The target is a DUF2141 domain-containing protein from Marinoscillum sp., and the sequence used may be only one domain of it. The binder was designed against a surface made of two loop stretches: N96, F97, M98, G99 and I100 in one, and P112, S113, R114, F115, G116, P117 and A118 in the other. It is mostly apolar, with F97, M98 and F115 offering large side chains, while R114 adds a positive charge and the loop backbones offer hydrogen-bonding groups.

Target sequence: MKTIILLLALSYELPSLGQSPVNFTLHVKNFAHQEGLLRVSLFNSEGAYLKESFKDLHEEIANLEALSVTFEGIPSGAYAISIYHDENGNGELDTNFMGIPTEDYAFSNNAPSRFGPASYSEALIEISNTNNTHTIKLN

The binder is a 66-residue minibinder. Everything said here about structure and binding was computed, and none of it was measured.

Starting binder sequence: SEALRRVVEEFLRFARDFLEENRDHPETEQMKAAFEFYYENVRKLPLEKAREGLEVAKRFFRERAQ

Modelled complex:
């Protein structure tokens, strides 16, 4: 008991909420069309940002106006989110020969990303049981 | 080659002028990073593609600056 509480206290030693599981719902808007998939990646550390996701989901685009994706039972804490409209379903963000993305993408907070990926710090959001939804508009 | 050097020099002039025109843009640091990325890509292309890449890059920046 005491050791378990101490380990939780050390792991939570502020921020104190990183243990509580959350059902997190992402709302995505501004789809250009319904072909392909929405792909969503969560990142829970700066070092892994855009390299190794904590979790991924994908979803068919049933509605141009909005799509909701739910990550069930994830730890509360700080996350950065990237999304893209994978138009051909190949699992990659497609680019032209210059490396310019040819598929729509966006980041949490709709962090600035017109010229490249958003920074981790600008995309960072807190997920908790009192902050369990977020909305992103595709660029 | 001299022709490729001229393409690269034109890219750099475009970048300089574009950044000056957009110095108050909230994404100026991303613009700089993007110019650095595409500069490296243009330098690696054969001449024919480098000319095309220059025009593609100009369009990319102009369209996204609003």
């Amino acid at each position: 008991m005491k050791t378990i509480i101490l380990l939780l206290a050390l792991s939570y030693e502020l921020p104190s909420l990183g243990q509580s599981p959350v059902n997190f719902t992402l709302h995505v808007k501004n789809f250009a069309h319904q072909e392909g998939l929405l792909r969503v990646s969560l990142f829970n550390s700066e070092g892994a940002y855009l390299k190794e996701s904590f979790k991924d989901l994908h979803e068919e685009i049933a509605n141009l106006e909005a799509l909701s994706v739910t990550f069930e039972g994830i730890p509360s804490g700080a996350y950065a989110i990237s999304i893209y409209h994978d138009e051909n379903g190949n699992g990659e963000l497609d680019t032209n020969f210059m490396g310019i993305p040819t598929e729509d993408y966006a980041f949490s907070n709709n962090a600035p990303s017109r010229f490249g990926p958003a920074s981790y710090s600008e995309a960072l959001i807190e997920i908790s049981n009192t902050n369990n939804t977020h909305t992103i508009k595709l660029n | 080659s001299e022709a490729l050097r001229r393409v690269v020099e034109e890219f750099l002039r475009f970048a300089r002028d574009f950044l000056e025109e957009n110095r108050d843009h909230p994404e100026t640091e991303q613009m700089k990073a993007a110019f650095e990325f595409y500069y490296e890509n243009v330098r690696k292309l054969p001449l024919e593609k480098a000319r095309e890449g220059l025009e593609v890059a100009k369009r990319f920046f102009r369209e996204r600056a609003q």

In the starting model, helix 2, helix 3 and the loops beside them formed the interface. Y38, N41 and V42 on helix 2 met M98, with Y38 also reaching I100. L45, K49, E52 and V56 surrounded F97. M31, A34, F60 and F61 lay against F115, F37 covered G99, and E27, Q30 and R64 bonded to the backbone of the P112–R114 stretch. Each step below was compared with the parent sequence, meaning the best design up to that point, and was kept only if it ranked higher.

The first step was Q66Y, at the binder's last residue, where Q66 made only marginal contact with the target's R114. Predicted affinity fell. Y66 touched R114 just as lightly, so the contacts do not explain the loss.

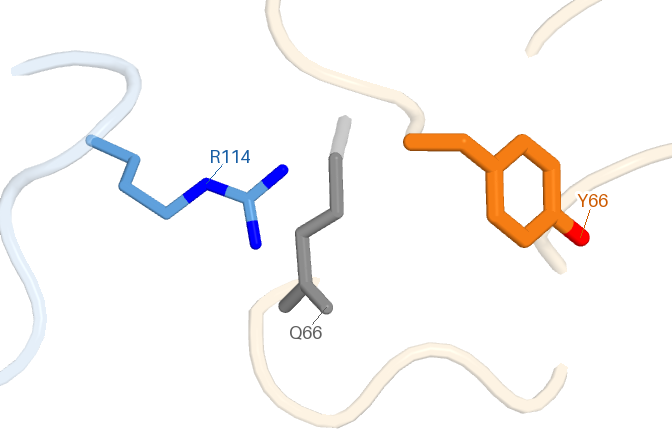
Q66Y near the target's R114, with the old side chain in gray, the new one in orange and target residues in blue. These views use one predicted model apiece and draw its polar contacts as dashes; the text counts only contacts that most of the models share.

Next came F61Y, on helix 3, where the phenylalanine lay against the target's F115. The variant scored far below the parent sequence, and the model could not place Y61 with any confidence. The likely reason is that tyrosine brought a polar hydroxyl into a greasy contact between two aromatic rings.

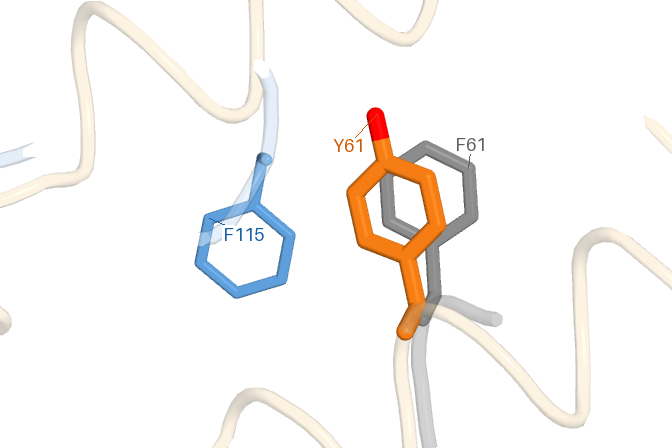
F61Y beside the target's F115.

The third step paired R64V with Q66F. R64, near the end of helix 3, used its side chain to hydrogen-bond to the backbone of R114 and also lay against R114 and F115; Q66 had its slight contact with R114. The pair was predicted to be harmful. V64 still touched R114 and F115, and its own backbone now bonded to R114, while F66 had no lasting contact. Loss of the arginine side chain's hydrogen bond may have contributed, though the two substitutions were not separated.

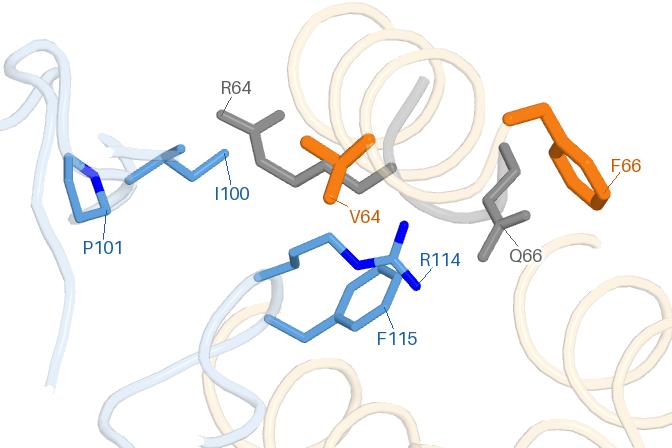
R64V and Q66F, with the target's I100, P101, R114 and F115.

L45K changed the loop between helices 2 and 3, where L45 rested on the target's F97. Predicted affinity dropped sharply, and K45 had no reliable modelled position. Lysine probably suited this spot poorly because it put a charge where an apolar side chain had met an aromatic one.

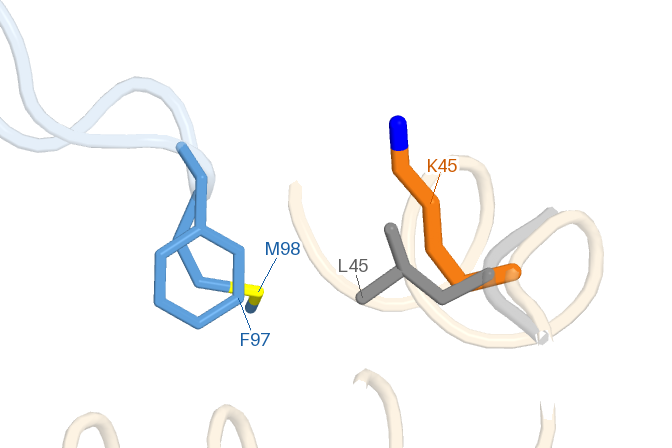
L45K laid onto the parent pose, near the target's F97 and M98.

Y38L came next, in the middle of helix 2, where Y38 covered the target's M98 and I100. The substitution was predicted to boost binding, and L38 entered the parent sequence. L38 kept both contacts, and V56 across on helix 3 now reached M98 as well. A smaller, wholly apolar side chain may simply have fitted better against methionine and isoleucine.

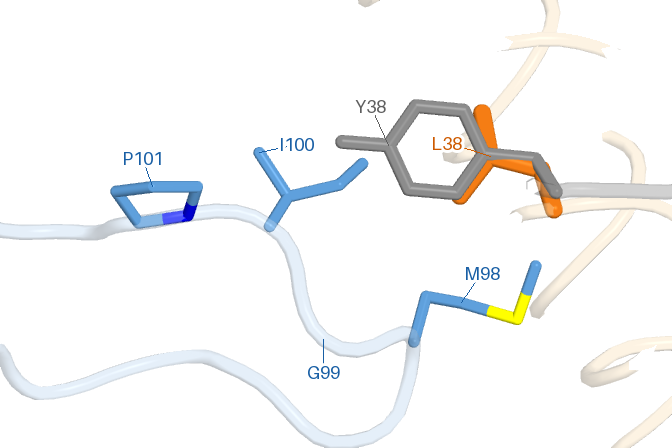
Y38L against the target's M98, G99, I100 and P101.

The same position was then changed again, with L38I. L38 was in contact with M98 and I100. This time predicted affinity decreased greatly, and L38 stayed. I38 still touched both target residues, but N41 and V56 no longer packed against M98, and R64 lost its hydrogen bond to the backbone of R114. Isoleucine is as greasy as leucine but branches closer to the backbone, so shape rather than polarity was probably the problem.

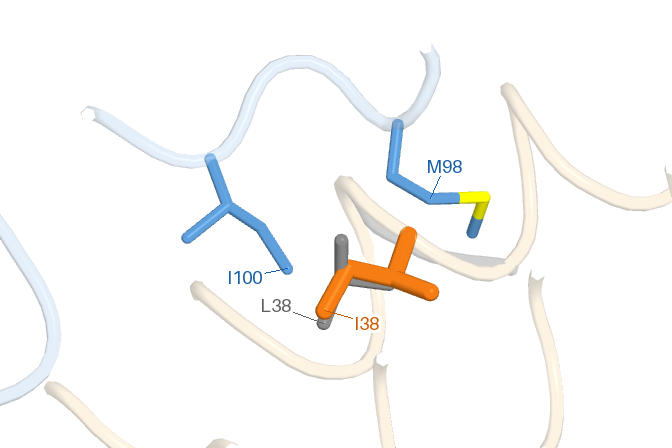
L38I against the target's M98 and I100.

N41R/V42L altered two neighbors on helix 2. N41 hydrogen-bonded to the backbone of M98 and packed against that residue, and V42 packed there too. The pair scored above the parent sequence, and both substitutions were carried forward. R41 and L42 each lay against M98, although the hydrogen bond from position 41 was gone. The larger apolar side chain of L42 may have helped, but the step cannot say how the gain was shared.

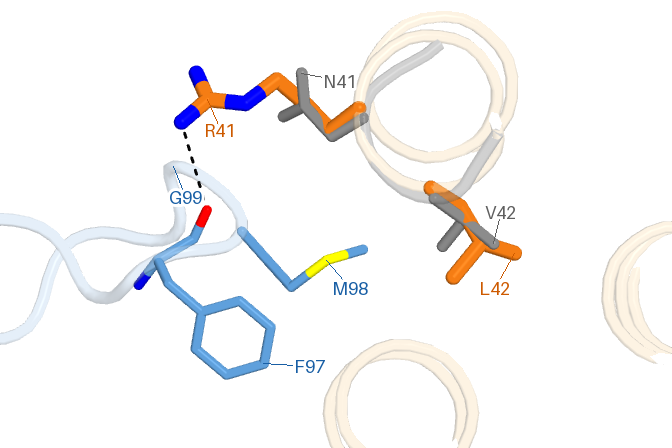
N41R and V42L around the target's F97, M98 and G99.

Q30M/A57Q followed. Q30, near the start of helix 2, hydrogen-bonded to the backbones of P112 and P117 in the target, whereas A57 on helix 3 had no steady contact with it. The pair was predicted to be very harmful. M30 packed on S113, F115 and G116 instead, and Q57 still made no steady contact. Methionine cannot replace the hydrogen bonds of glutamine's side chain, which is a plausible cause, but A57Q may have played a part.

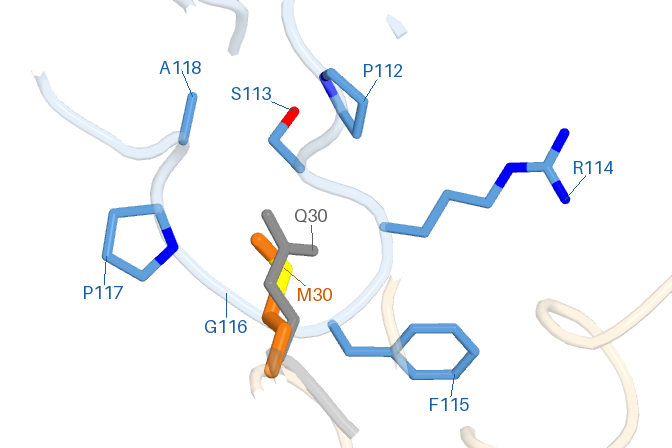
Q30M in the target loop running from P112 to A118.

A57F tested position 57 alone, again starting from an alanine without steady target contact. It scored far below the parent sequence. F57 gained only a light touch on M98. A bulky ring in place of a tiny side chain may have disturbed the packing around it, though the contacts listed do not show this directly.

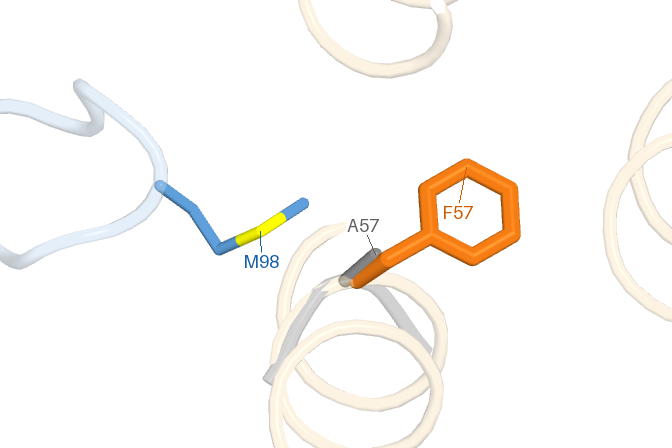
A57F near the target's M98.

L45F/V56S changed two residues around F97: L45 rested on it, and V56 touched both F97 and M98. Predicted affinity declined. F45 reached F97 and M98, S56 hydrogen-bonded to the target's N96, and R41 gained a hydrogen bond to the backbone of M98, while A34 lost its contact with F115. Swapping valine for small, polar serine gave up apolar contact with F97 and M98, which may have outweighed the new hydrogen bonds; the share due to L45F is unknown.

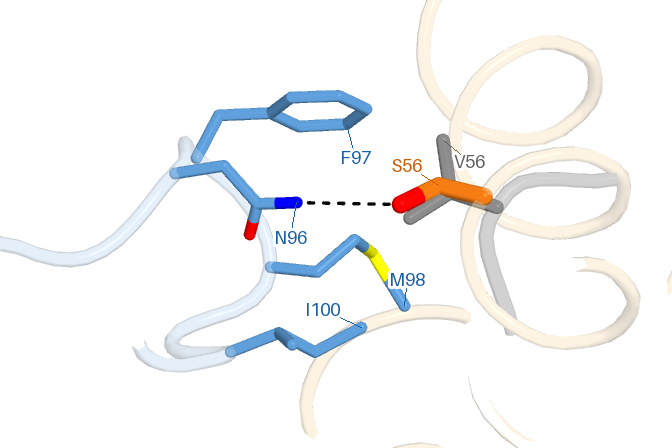
V56S among the target's N96, F97, M98 and I100.

Q30T/K49V returned to position 30. Q30 held the backbones of P112 and P117, and K49 on helix 3 lay along F97. The pair was predicted to diminish binding severely, and neither T30 nor V49 could be placed with confidence. Threonine is polar but shorter than glutamine, so it may not have spanned the same distance; K49V could also have contributed.

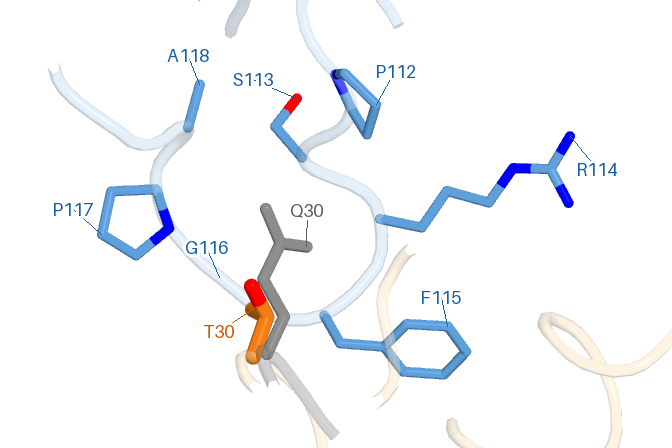
Q30T laid onto the parent pose, with the target residues from P112 to A118.

R43K was a change on helix 2 at a residue with no steady target contact. It was predicted to be harmless, with affinity essentially unchanged, and the parent sequence kept R43. K43 had no steady contact either, and the positive charge was preserved.

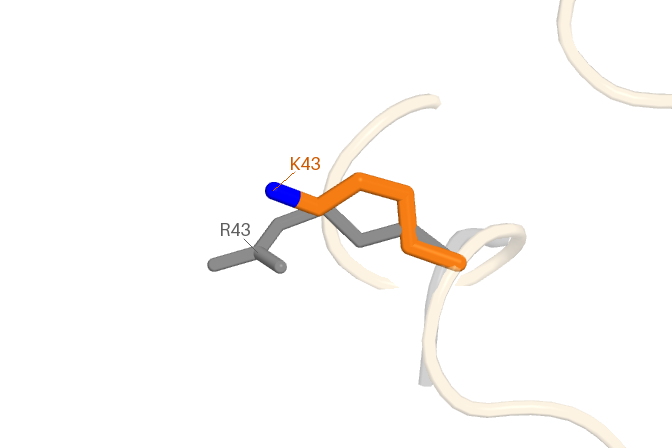
R43K, with no target residue close enough to be drawn.

A57M/R64I combined the contact-free A57 with R64, whose side chain bonded to the backbone of R114 and packed on R114 and F115. Predicted affinity fell. M57 made no steady contact, and I64 kept the packing but not the hydrogen bond. E27 also lost its hydrogen bonds to the backbones of S113 and R114, along with its packing on R114. Losing those polar links probably mattered, but the step does not divide the blame between its two substitutions.

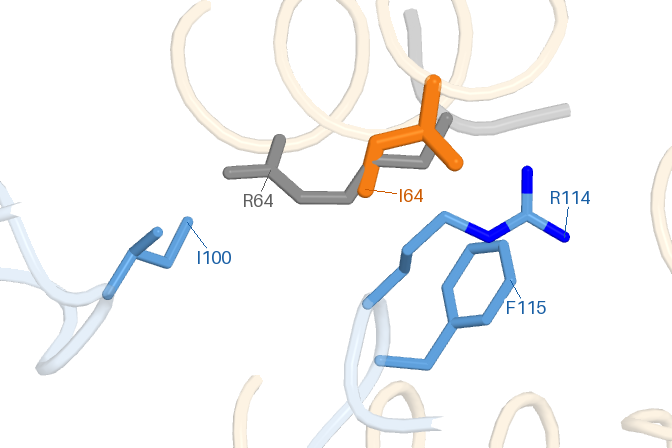
R64I near the target's I100, R114 and F115.

Q66A trimmed the last residue, which brushed R114. The variant scored level with the parent sequence, and Q66 was retained. A66 made the same faint contact, consistent with a side chain that contributed little here.

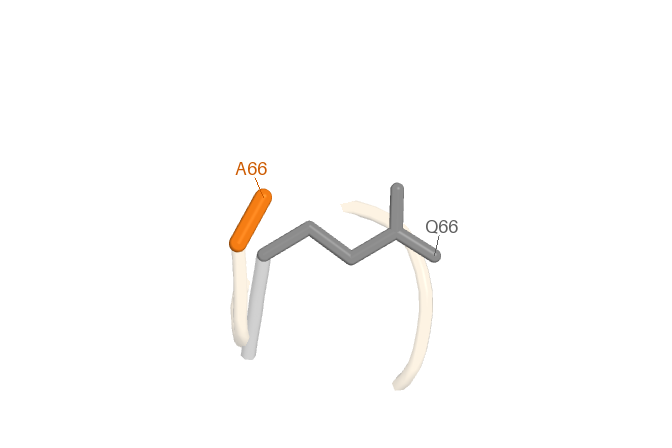
Q66A at the end of the binder, with no target residue close enough to be drawn.

M31F/R41F put two aromatic residues on helix 2, replacing M31, which packed on F115, and R41, which packed on M98. Predicted affinity fell steeply. Neither phenylalanine had a dependable modelled position, so the cause stays open; two rigid rings may have been hard to fit in place of flexible side chains.

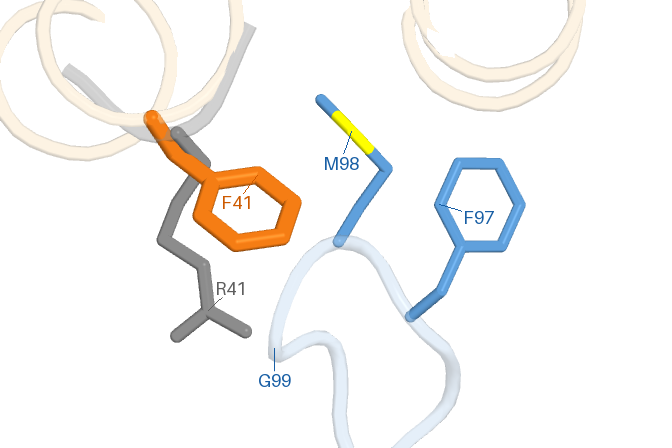
R41F laid onto the parent pose, near the target's F97, M98 and G99.

E27I changed the loop before helix 2. E27 packed on P112, R114 and F115, formed a salt bridge with R114, and hydrogen-bonded to the backbones of S113 and R114. The substitution made no real difference to predicted affinity, and E27 stayed. I27 kept the packing but lost the polar links, while Q30 gained contact with S113 and a hydrogen bond to the backbone of R114, and L45 reached M98. These gains may have offset the loss.

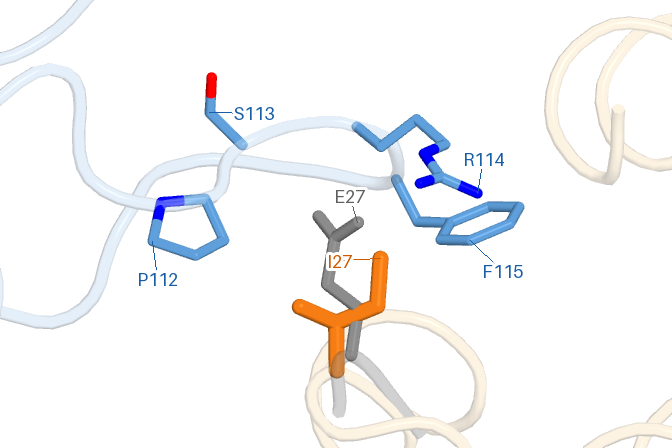
E27I by the target's P112, S113, R114 and F115.

The overall best was therefore the parent sequence carrying Y38L, N41R and V42L, which ranked far above the starting design in predicted binding.

Final binder sequence: SEALRRVVEEFLRFARDFLEENRDHPETEQMKAAFEFLYERLRKLPLEKAREGLEVAKRFFRERAQ

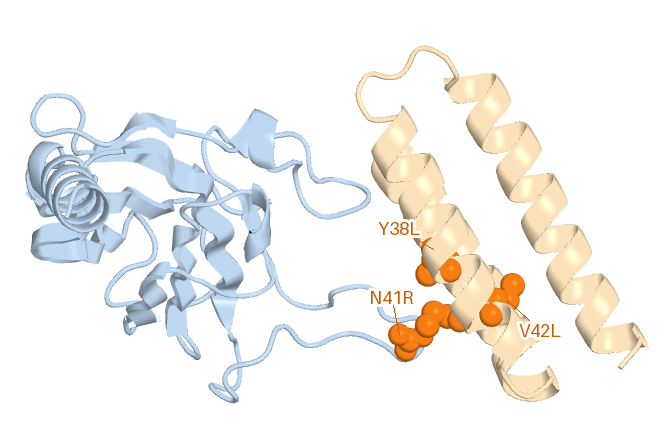
The whole final complex, with the target in pale blue, the binder in pale orange and the side chains changed from the start as orange spheres.

For this target, the predictions favor an apolar surface of closely fitted shape, edged with a few polar anchors. Position 38 wants leucine against M98 and I100; tyrosine ranked lower and isoleucine much lower. R41 and L42 did well together against M98, though their separate effects are unknown. F61 should stay phenylalanine against F115. L45 should stay apolar at F97, with lysine the clearest thing to avoid, and V56 is best left alone, since serine appeared only in a losing pair. Q30 and R64 look valuable for their side-chain hydrogen bonds to the P112–P117 loop, but every replacement there was tested alongside another substitution. Position 57 is best kept as small alanine, as phenylalanine alone was very costly. There is more freedom at 27, where glutamate and isoleucine ranked alike, at 43, where lysine matched arginine, and at 66, where alanine was tolerated but tyrosine was not.